Interviewer: The target is an ABC transporter domain-containing protein, with this sequence: MSDLIRLDAVSRRFTLGGSEVAALDRVSLRVAEGEYLAVMGPSGSGKSTLLNVLGLLDRPDEGRYWLGGEDTATLSEPALAQLRGHRIGFVFQSFHLISRLTARENVELPLMLCGITPAERHRRSQQLLGELGLENRAGHRPAELSGGQRQRVAIARAMAMAPRLILADEPTGNLDSRSGEEVITLLEGLNREQGITLVVVTHDPRLGERAGRRILMNDGRINIDSGGG

The starting minibinder is: MKREAKLFFSLFFFHLFSSFSSGKIDEFFEEKEDLFEDLLEEFGIDPEYFFKKLQEAYDSRGNKKIAIKILKELKAEVMRFIEEEEKR

Predicted complex (target, then binder):
């Protein structure tokens, strides 16, 4: 199938302590639509920087990034923001649910930020919460939810705009073993049943073993790529 | 953490600029302002300052160029703050 993600010799550098650090050093990567990719490696290997580039949160300093065939280097900041909001869902280790908002309101956040009407937002959030077994928790605030329930709300939020790509940063890192397994199964289902492309940054070997493809990063480079996709 | 802030605020500002351009800014402020206090607090941004700047842009809504300039400056300040806090 066609590639959803194409990186061509992407580099990203930061100034740290007065000198430049190459957080990514000419990284090339192609991810097909519907792939489930695990990105692994030690702290400082470039995993988070790669996720930021893939999520359109950082621009490459060198190289090119195409998302869905669109050359992101040619896009204005408004066009990038639109692409982020419509094509990419994010799942975070610490959930980042808004504490004053209910579960439903948290799921509606991306819809509201993209200008979707209240009636449509309510319908979509109700559908997603029902699919994730949270319809009875829709009116609860995050403090009233378990860690596993919070992560399912966060996944529903990531799905709200029906994205082609979900980027997950350590999605099981704050969960007990059982809740972690449930979240892994949920993410696999999104990939297998809905064809969503899934890129997971993780140290959890269970996620690494379940992904169809694994890459191991070190020093801003891809060292190993299983090519399993 | 800073990735989440960049995500939410870039999308927020995109829709805000679009609402000014389309003339739907009243709907935007009615729906968005109630939402963002906890978002701001989660990322360490002073809600009182942020909403003061939004109010300045709203008060200038009769002149799109002025309102958009205020919002671009606010966006730049927020993004610099997020980046500087990451370094601390």
């Amino acid at each position: 199938m066609s590639d959803l993600i194409r990186l061509d010799a992407v580099s990203r550098r930061f100034t740290l302590g007065g000198s430049e650090v190459a957080a990514l050093d000419r990284v090339s990567l192609r991810v097909a639509e519907g792939e489930y990719l695990a990105v692994m490696g030690p702290s400082g290997s470039g995993k988070s920087t790669l996720l930021n580039v893939l999520g359109l949160l950082d621009r490459p300093d060198e190289g090119r990034y195409w998302l869905g065939g669109e050359d992101t280097a040619t896009l204005s900041e408004p066009a990038l923001a639109q692409l982020r909001g419509h094509r990419i869902g994010f799942v975070f280790q610490s959930f980042h649910l808004i504490s004053r908002l209910t579960a439903r309101e948290n799921v509606e956040l991306p819809l509201m930020l993209c200008g979707i009407t209240p009636a449509e937002r309510h319908r979509r959030s109700q559908q997603l919460l029902g699919e994730l077994g949270l319809e009875n928790r829709a009116g609860h605030r995050p403090a009233e939810l378990s860690g596993g329930q919070r992560q399912r709300v966060a996944i529903a939020r990531a799905m709200a705009m029906a994205p082609r790509l979900i980027l997950a940063d350590e999605p099981t890192g704050n969960l007990d073993s059982r809740s972690g397994e449930e979240v892994i199964t949920l993410l696999e289902g999104l990939n297998r049943e809905q064809g969503i492309t899934l890129v997971v940054v993780t140290h959890d070997p269970r996620l690494g073993e379940r992904a169809g493809r694994r890459i191991l990063m070190n020093d801003g480079r891809i060292n190993i790529d299983s090519g399993g996709g | 953490m800073k990735r989440e802030a960049k995500l939410f605020f870039s999308l927020f500002f995109f829709h805000l600029f679009s609402s000014f351009s389309s003339g739907k800014i009243d709907e935007f402020f009615e729906e968005k302002e109630d939402l963002f206090e906890d978002l701001l607090e989660e990322f360490g941004i002073d809600p009182e300052y942020f909403f003061k700047k939004l109010q300045e842009a709203y008060d200038s809504r009769g002149n799109k160029k002025i309102a958009i300039k205020i919002l671009k400056e606010l966006k730049a300040e927020v993004m610099r703050f997020i980046e500087e806090e990451e370094k601390r």

Designer: The effect of each mutation is inferred from a model of the complex, so structures and outcomes alike are computed rather than measured.

Interviewer: What does the first trial, Glu86Arg in the binder, do?

Designer: Predicted affinity is about the same, so the starting design remains the baseline. Position 86 lies in the binder's fourth helix, where neither side chain keeps a lasting contact with the target. Elsewhere, binder Lys32 loses its hydrogen bond to the backbone of target Met112, at no evident cost.

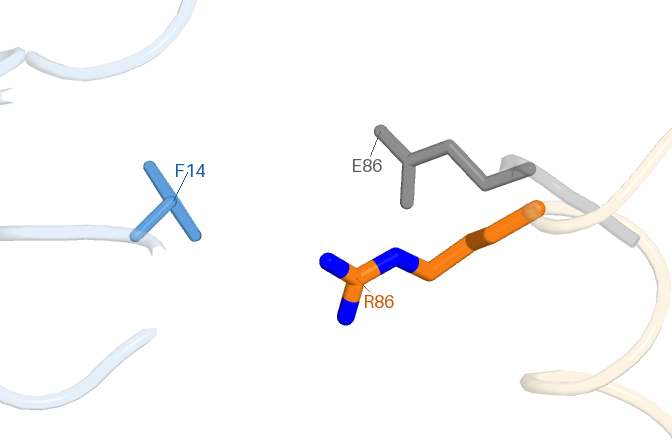
Glu86Arg with target Phe14, showing the old side chain in gray, the new one in orange and the target residue in blue. Dashes in these pictures mark polar contacts in a single prediction; some don't hold up in repeat predictions, and the text doesn't count them.

Interviewer: What about Leu7Arg, in the first helix?

Designer: It is predicted to destabilize the complex and is dropped. Binder Leu7 rests against target Phe90 and Phe92, whereas the arginine cannot be placed reliably. A charged group probably suits this greasy, aromatic patch poorly.

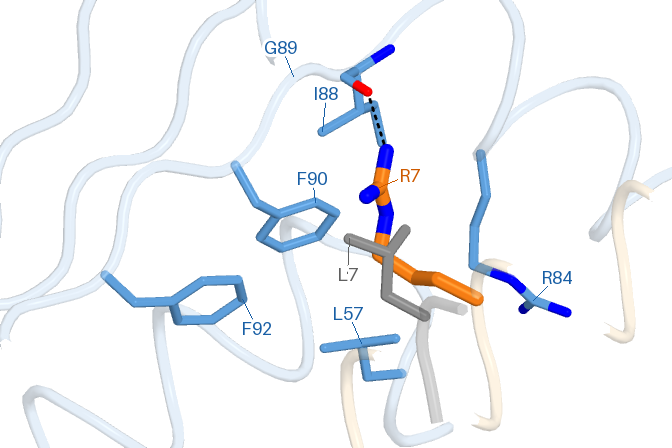
Leu7Arg with target Leu57, Arg84, Phe90 and Phe92.

Interviewer: How do Lys6Met and Lys32Phe fare together?

Designer: They make a poorer predicted binder, and neither is kept. In the baseline, binder Lys6 touches target Leu57 and forms a salt bridge with target Asp58, while binder Lys32, in the second helix, hydrogen bonds to the backbone of target Met112. Neither new side chain can supply those polar interactions, but their placement is uncertain and their effects cannot be separated.

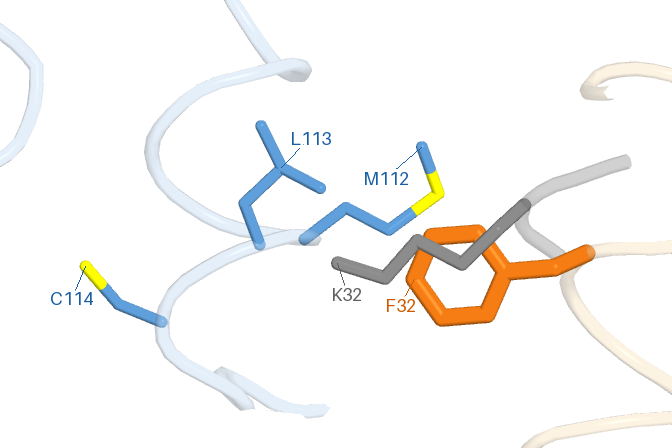
Lys32Phe with target Met112, Leu113 and Cys114.

Interviewer: And Ser10Tyr with His15Lys?

Designer: The pair ranks worse, so the baseline stands. Along the binder's first helix, Ser10 hydrogen bonds to target Arg84, and His15 lies against target Leu113 and Gly115. The replacements have no dependable modelled position. Tyrosine may be too bulky, though the lysine could equally be responsible.

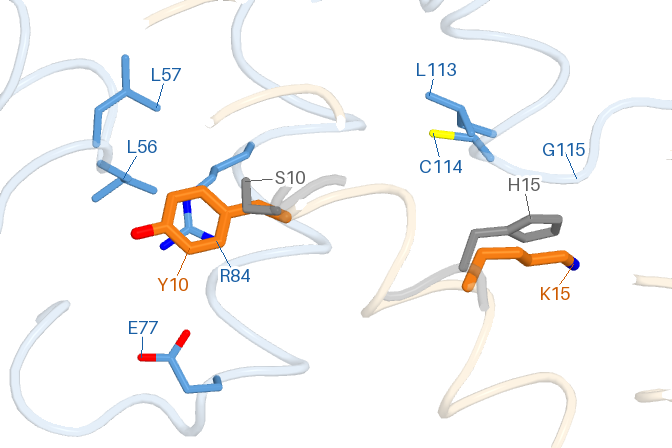
Ser10Tyr and His15Lys with target Leu57, Arg84, Leu113 and Gly115.

Interviewer: What happens with Leu7Ile?

Designer: Predicted affinity is higher, and this becomes the baseline. Isoleucine keeps the contacts with target Phe90 and Phe92 and also reaches target Leu57. It branches closer to the backbone than leucine, which seems to fit this hydrophobic patch better. Elsewhere, binder Glu42 meets target Ser99, while binder Lys6 loses its salt bridge and binder Phe14 leaves target Ala81.

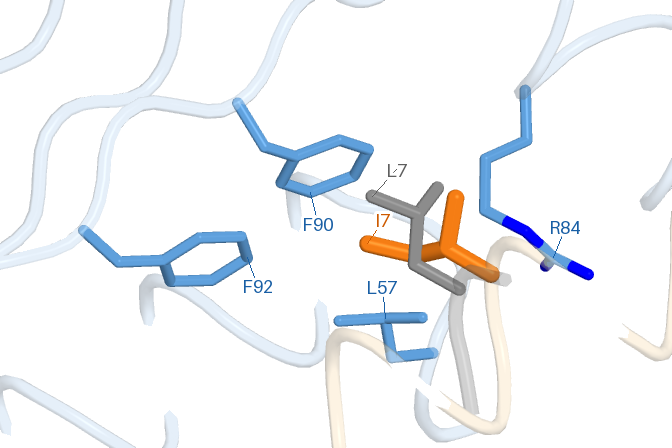
Leu7Ile with target Leu57, Arg84, Phe90 and Phe92.

Interviewer: What about Ile45Met, in a binder loop?

Designer: It is a predicted gain and is carried forward. Neither residue touches the target consistently, so direct contacts do not explain the result. The effect may be indirect: binder Glu31 and Asp38 pick up salt bridges with target Arg121 and Arg100, respectively. Binder Leu35 also trades target Leu101 for Leu113, and binder Glu42 leaves target Ser99.

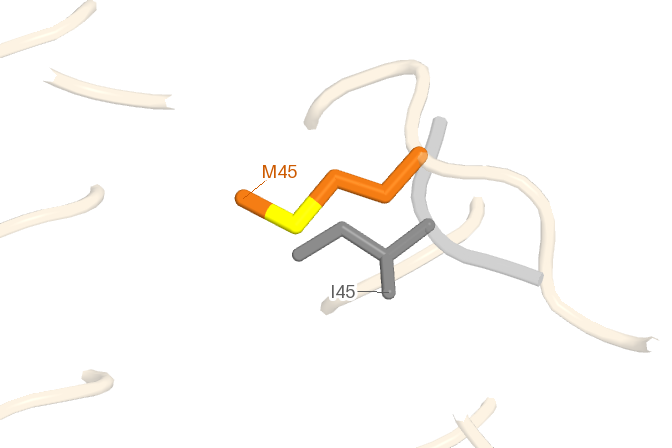
Ile45Met, with no target residue close enough to be drawn.

Interviewer: How does Lys32Glu with Glu41Gln compare?

Designer: Predicted affinity is lower, and both are discarded. Binder position 32 still touches target Met112, but at position 41, also in the second helix, a salt bridge with target Arg100 becomes a hydrogen bond. Losing that charge pairing may matter, although the trial does not separate it from the charge reversal at 32.

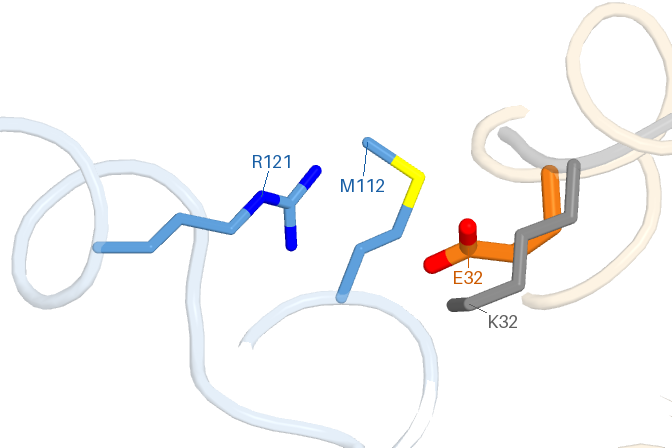
Lys32Glu with target Met112 and Arg121.

Interviewer: What does Arg3Ser do?

Designer: It ranks worse, so arginine stays. From the start of the first helix, binder Arg3 forms a salt bridge with target Asp169 and lies along target Asn52, Leu57 and Phe92. Serine retains a hydrogen bond to Asn52 and contact with Phe92 but loses the rest. Both reach and positive charge appear useful here.

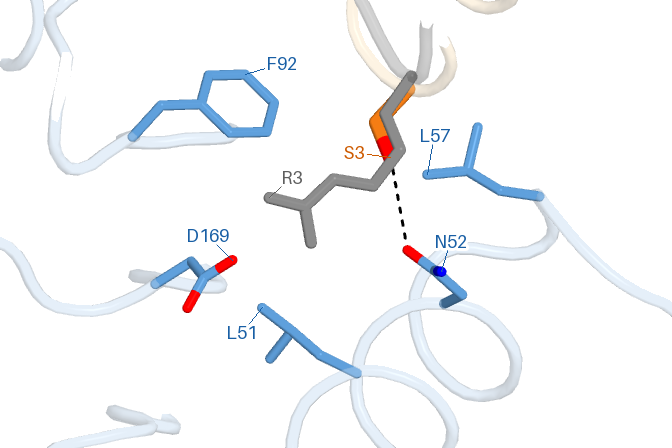
Arg3Ser with target Asn52, Leu57, Phe92 and Asp169.

Interviewer: And Phe8Asp together with Glu41Phe?

Designer: That is a large predicted loss, and neither is kept. Binder Phe8 nestles among target Ile98, Leu109 and Leu113, which aspartate only grazes. Binder Phe41 still touches target Arg100 but cannot form the salt bridge. Putting a charge into a hydrophobic patch while removing a paired one could hurt at both sites.

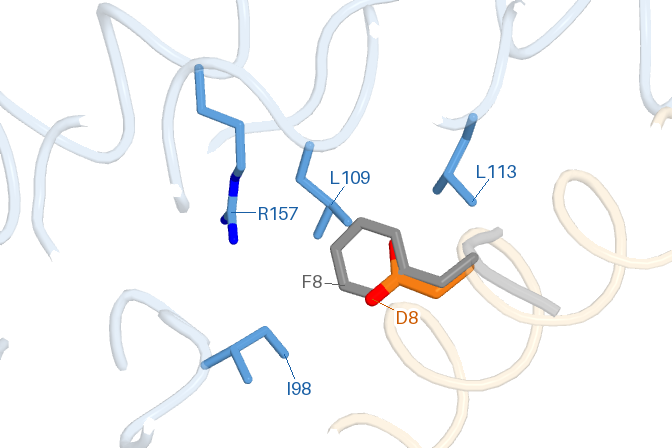
Phe8Asp with target Ile98, Leu109, Leu113 and Arg157.

Interviewer: What about Phe8Tyr?

Designer: It ranks about level with the baseline, which keeps phenylalanine. Tyrosine preserves the contacts with target Ile98, Leu109 and Leu113 and adds a hydrogen bond to target Arg157. The ring probably does the main work, and the new bond may only repay the cost of taking the hydroxyl out of water.

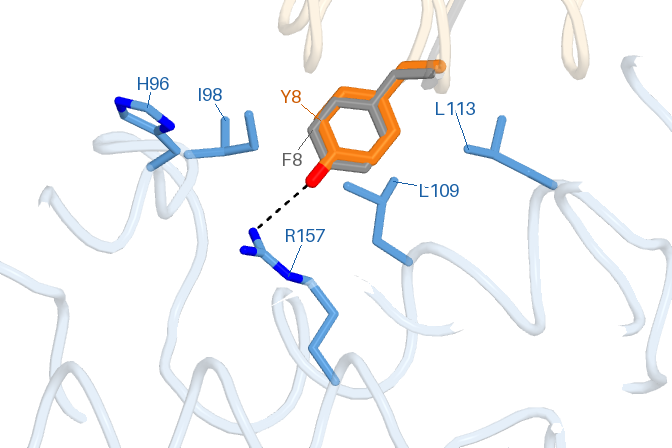
Phe8Tyr with target His96, Ile98, Leu109, Leu113 and Arg157.

Interviewer: How do Leu35Ile and Asp38Ile fare in the second helix?

Designer: They are predicted to stabilize the complex, and both join the baseline. Binder Ile35 keeps target Leu109 and Met112 and exchanges Leu113 for Leu101. Binder Ile38 gives up the salt bridge with target Arg100 but still leans on that residue and also reaches Leu101. Binder Phe8 gains contact with target Arg157. Better coverage of Leu101 is a plausible reason, though neither mutation can be credited alone.

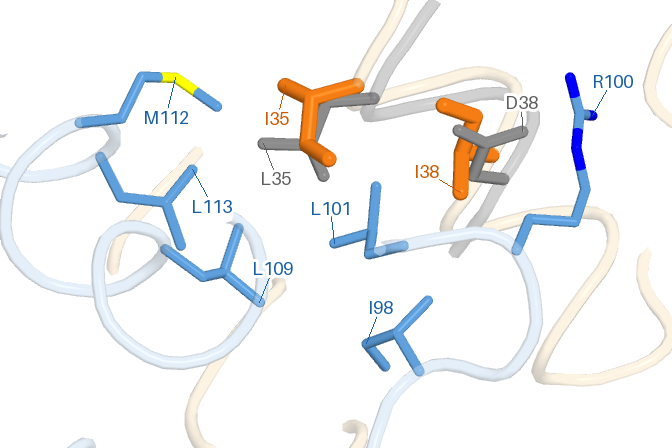
Leu35Ile and Asp38Ile with target Arg100, Leu101, Leu109, Met112 and Leu113.

Interviewer: What comes of Phe12Met?

Designer: It gives a poorer predicted binder and is dropped. Both side chains touch target Leu113 from the first helix, so the contacts offer no clear explanation. A rigid ring may fill that space better than a flexible chain.

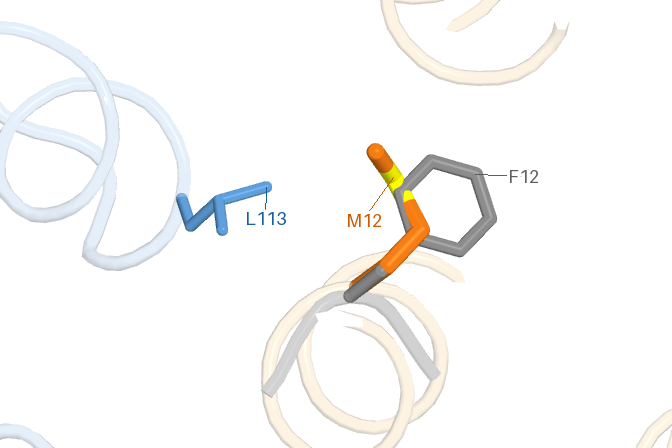
Phe12Met with target Leu113.

Interviewer: And Glu41Asp?

Designer: Predicted affinity is essentially unchanged, and glutamate stays. The shorter acid still forms a salt bridge with target Arg100, and binder Glu37 gains one with the same arginine. Either length of acidic side chain seems acceptable.

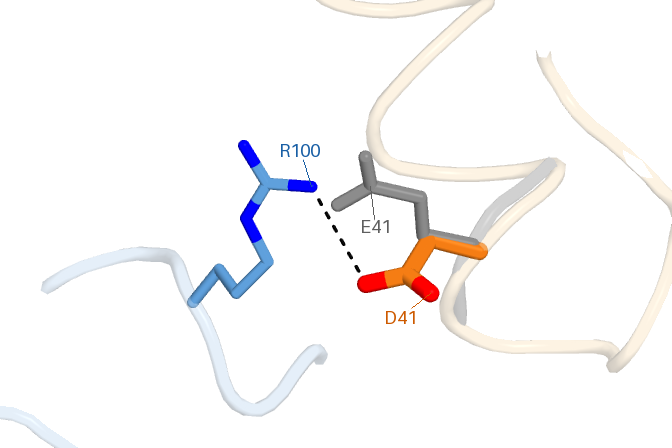
Glu41Asp with target Arg100.

Interviewer: What happens with Ile7Val and Lys32Val?

Designer: Together they are a predicted loss, leaving the baseline as it is. Binder Val7 keeps target Leu57 and Phe90 but no longer reaches Phe92, and binder Val32 loses hold of target Met112 and Leu113. Several other contacts rearrange too. Valine may simply be too short at one or both positions.

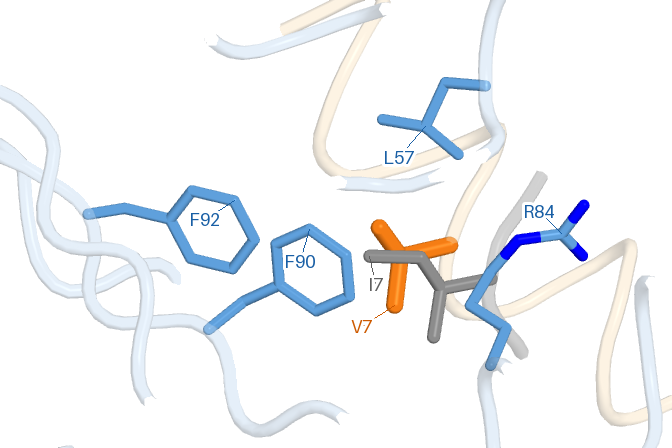
Ile7Val with target Leu57, Arg84, Phe90 and Phe92.

Interviewer: How does Ile35Phe compare?

Designer: It is predicted to destabilize the complex, so isoleucine remains. Both residues meet target Leu101, Leu109 and Met112, which leaves the difference unexplained by contact partners. The larger, flat ring may fit less comfortably among them.

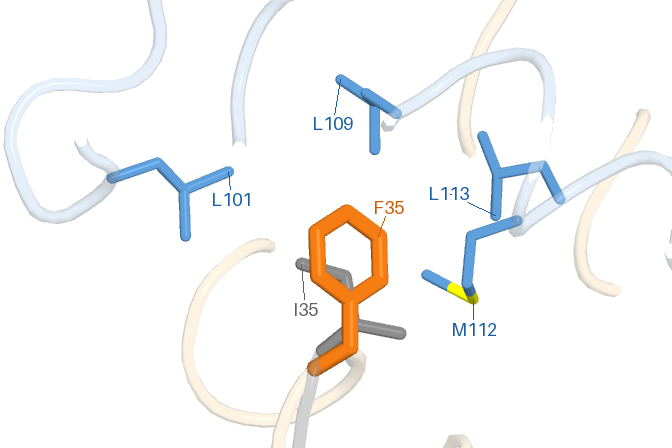
Ile35Phe with target Leu101, Leu109, Met112 and Leu113.

Interviewer: What about Phe14Ala with Lys32Tyr?

Designer: This is a better predicted binder and becomes the baseline. In the first helix, binder Ala14 keeps target Gln82 but lets go of Pro78. Binder Tyr32 stays against target Met112 and adds a hydrogen bond to its backbone, while losing target Leu113. Nearby, binder Leu11 shifts from target Gly85 to Gln82, and binder His15 loses contacts. The tyrosine's bond or the room freed by alanine could help, but neither is tested alone.

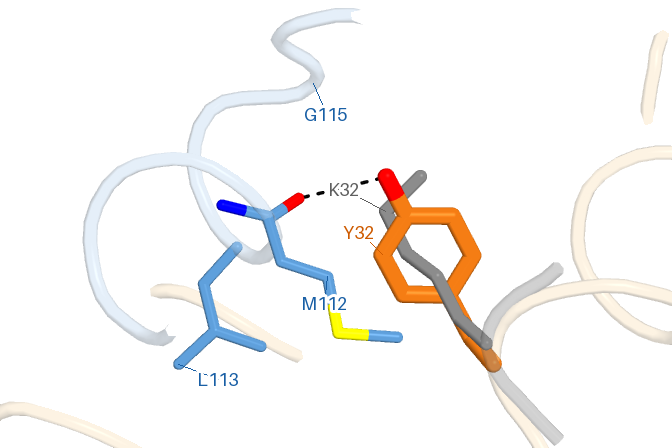
Lys32Tyr with target Met112, Leu113 and Gly115.

Interviewer: And Leu11Asp with Ile35Leu?

Designer: The combination ranks worse and is set aside. Binder Leu11 touches target Gln82, Leu113 and Cys114. Aspartate keeps only Leu113 of these, although it gains a salt bridge with target Arg84. Binder Leu35 loses target Leu101, and binder Phe8 loses target Leu113 and Arg157. The new charge pairing apparently cannot make up for the lost packing.

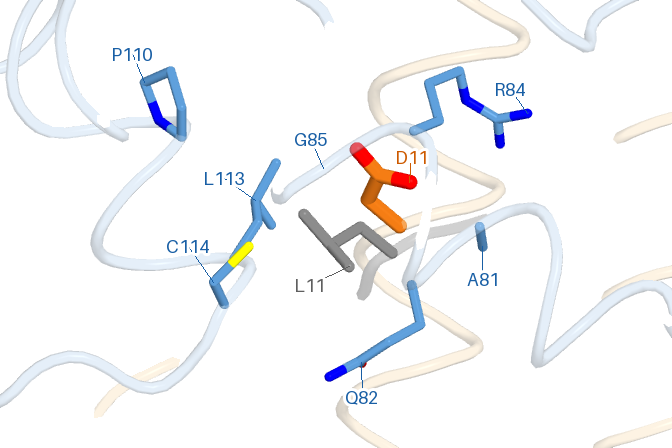
Leu11Asp with target Gln82, Arg84, Leu113 and Cys114.

Interviewer: What do Met1Ser and His15Leu do?

Designer: They leave predicted affinity about where it is, and neither is adopted. At the binder's tip, methionine and serine both just brush target His96. Binder Leu15 sits more closely against target Leu113 and Gly115 than histidine does, but the pair shows no net benefit.

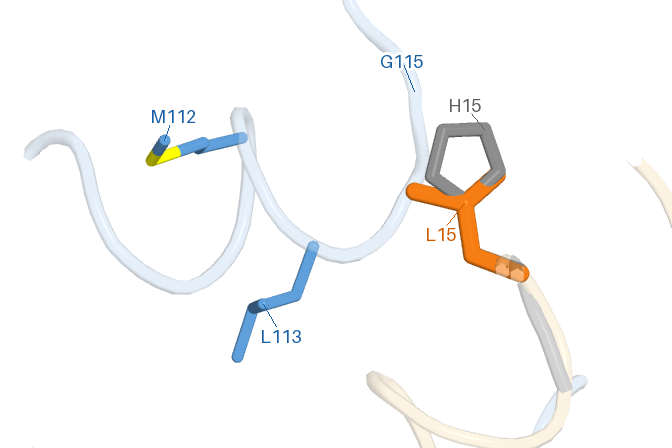
His15Leu with target Met112, Leu113 and Gly115.

Interviewer: Which design ranks best overall?

Designer: The one carrying Leu7Ile, Phe14Ala, Lys32Tyr, Leu35Ile, Asp38Ile and Ile45Met. It is a far better predicted binder than the start, and its interface is modelled with confidence.

Its sequence is: MKREAKIFFSLFFAHLFSSFSSGKIDEFFEEYEDIFEILLEEFGMDPEYFFKKLQEAYDSRGNKKIAIKILKELKAEVMRFIEEEEKR

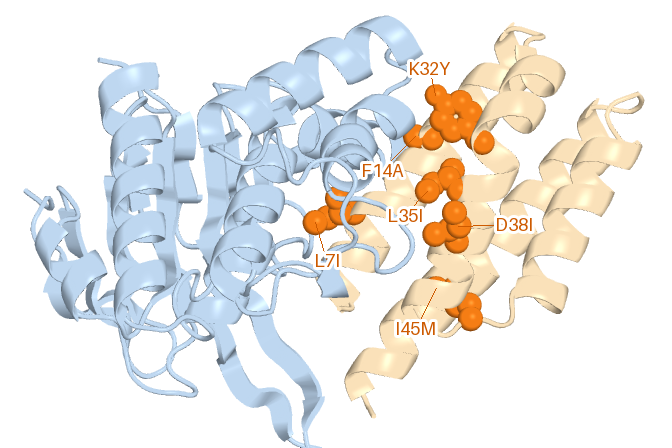
The whole final complex, with the target in pale blue, the binder in pale orange and side chains that differ from the start as orange spheres.

Interviewer: So what does this target want from a binder?

Designer: The predictions favor two helices presenting well-fitted hydrophobic side chains, flanked by polar ones. On the binder's first helix, they favor isoleucine at 7 against target Leu57, Phe90 and Phe92, an aromatic ring at 8 against target Ile98, Leu109 and Leu113, and Leu11 and Phe12 beside target Leu113. A long, positive Arg3 reaches target Asp169, and a small Ser10 hydrogen bonds to target Arg84.

On the second helix, they favor isoleucines at 35 and 38 around target Leu101, and an acid at 41 facing target Arg100. Binder Tyr32 bonds to the backbone of target Met112 and is favored in combination with Ala14. Binder Glu31 and Glu42 add polar links to target Arg121 and Ser99, though neither position is tested. The loop's Met45 is preferred without any lasting contact.

The predictions argue against charges at binder positions 7, 8 and 11, serine at 3, methionine at 12 and phenylalanine at 35, although the evidence against charge at 8 and 11 comes from paired mutations. They favor preserving the hydrophobic fit first, since an added hydrogen bond or salt bridge does not reliably raise predicted affinity.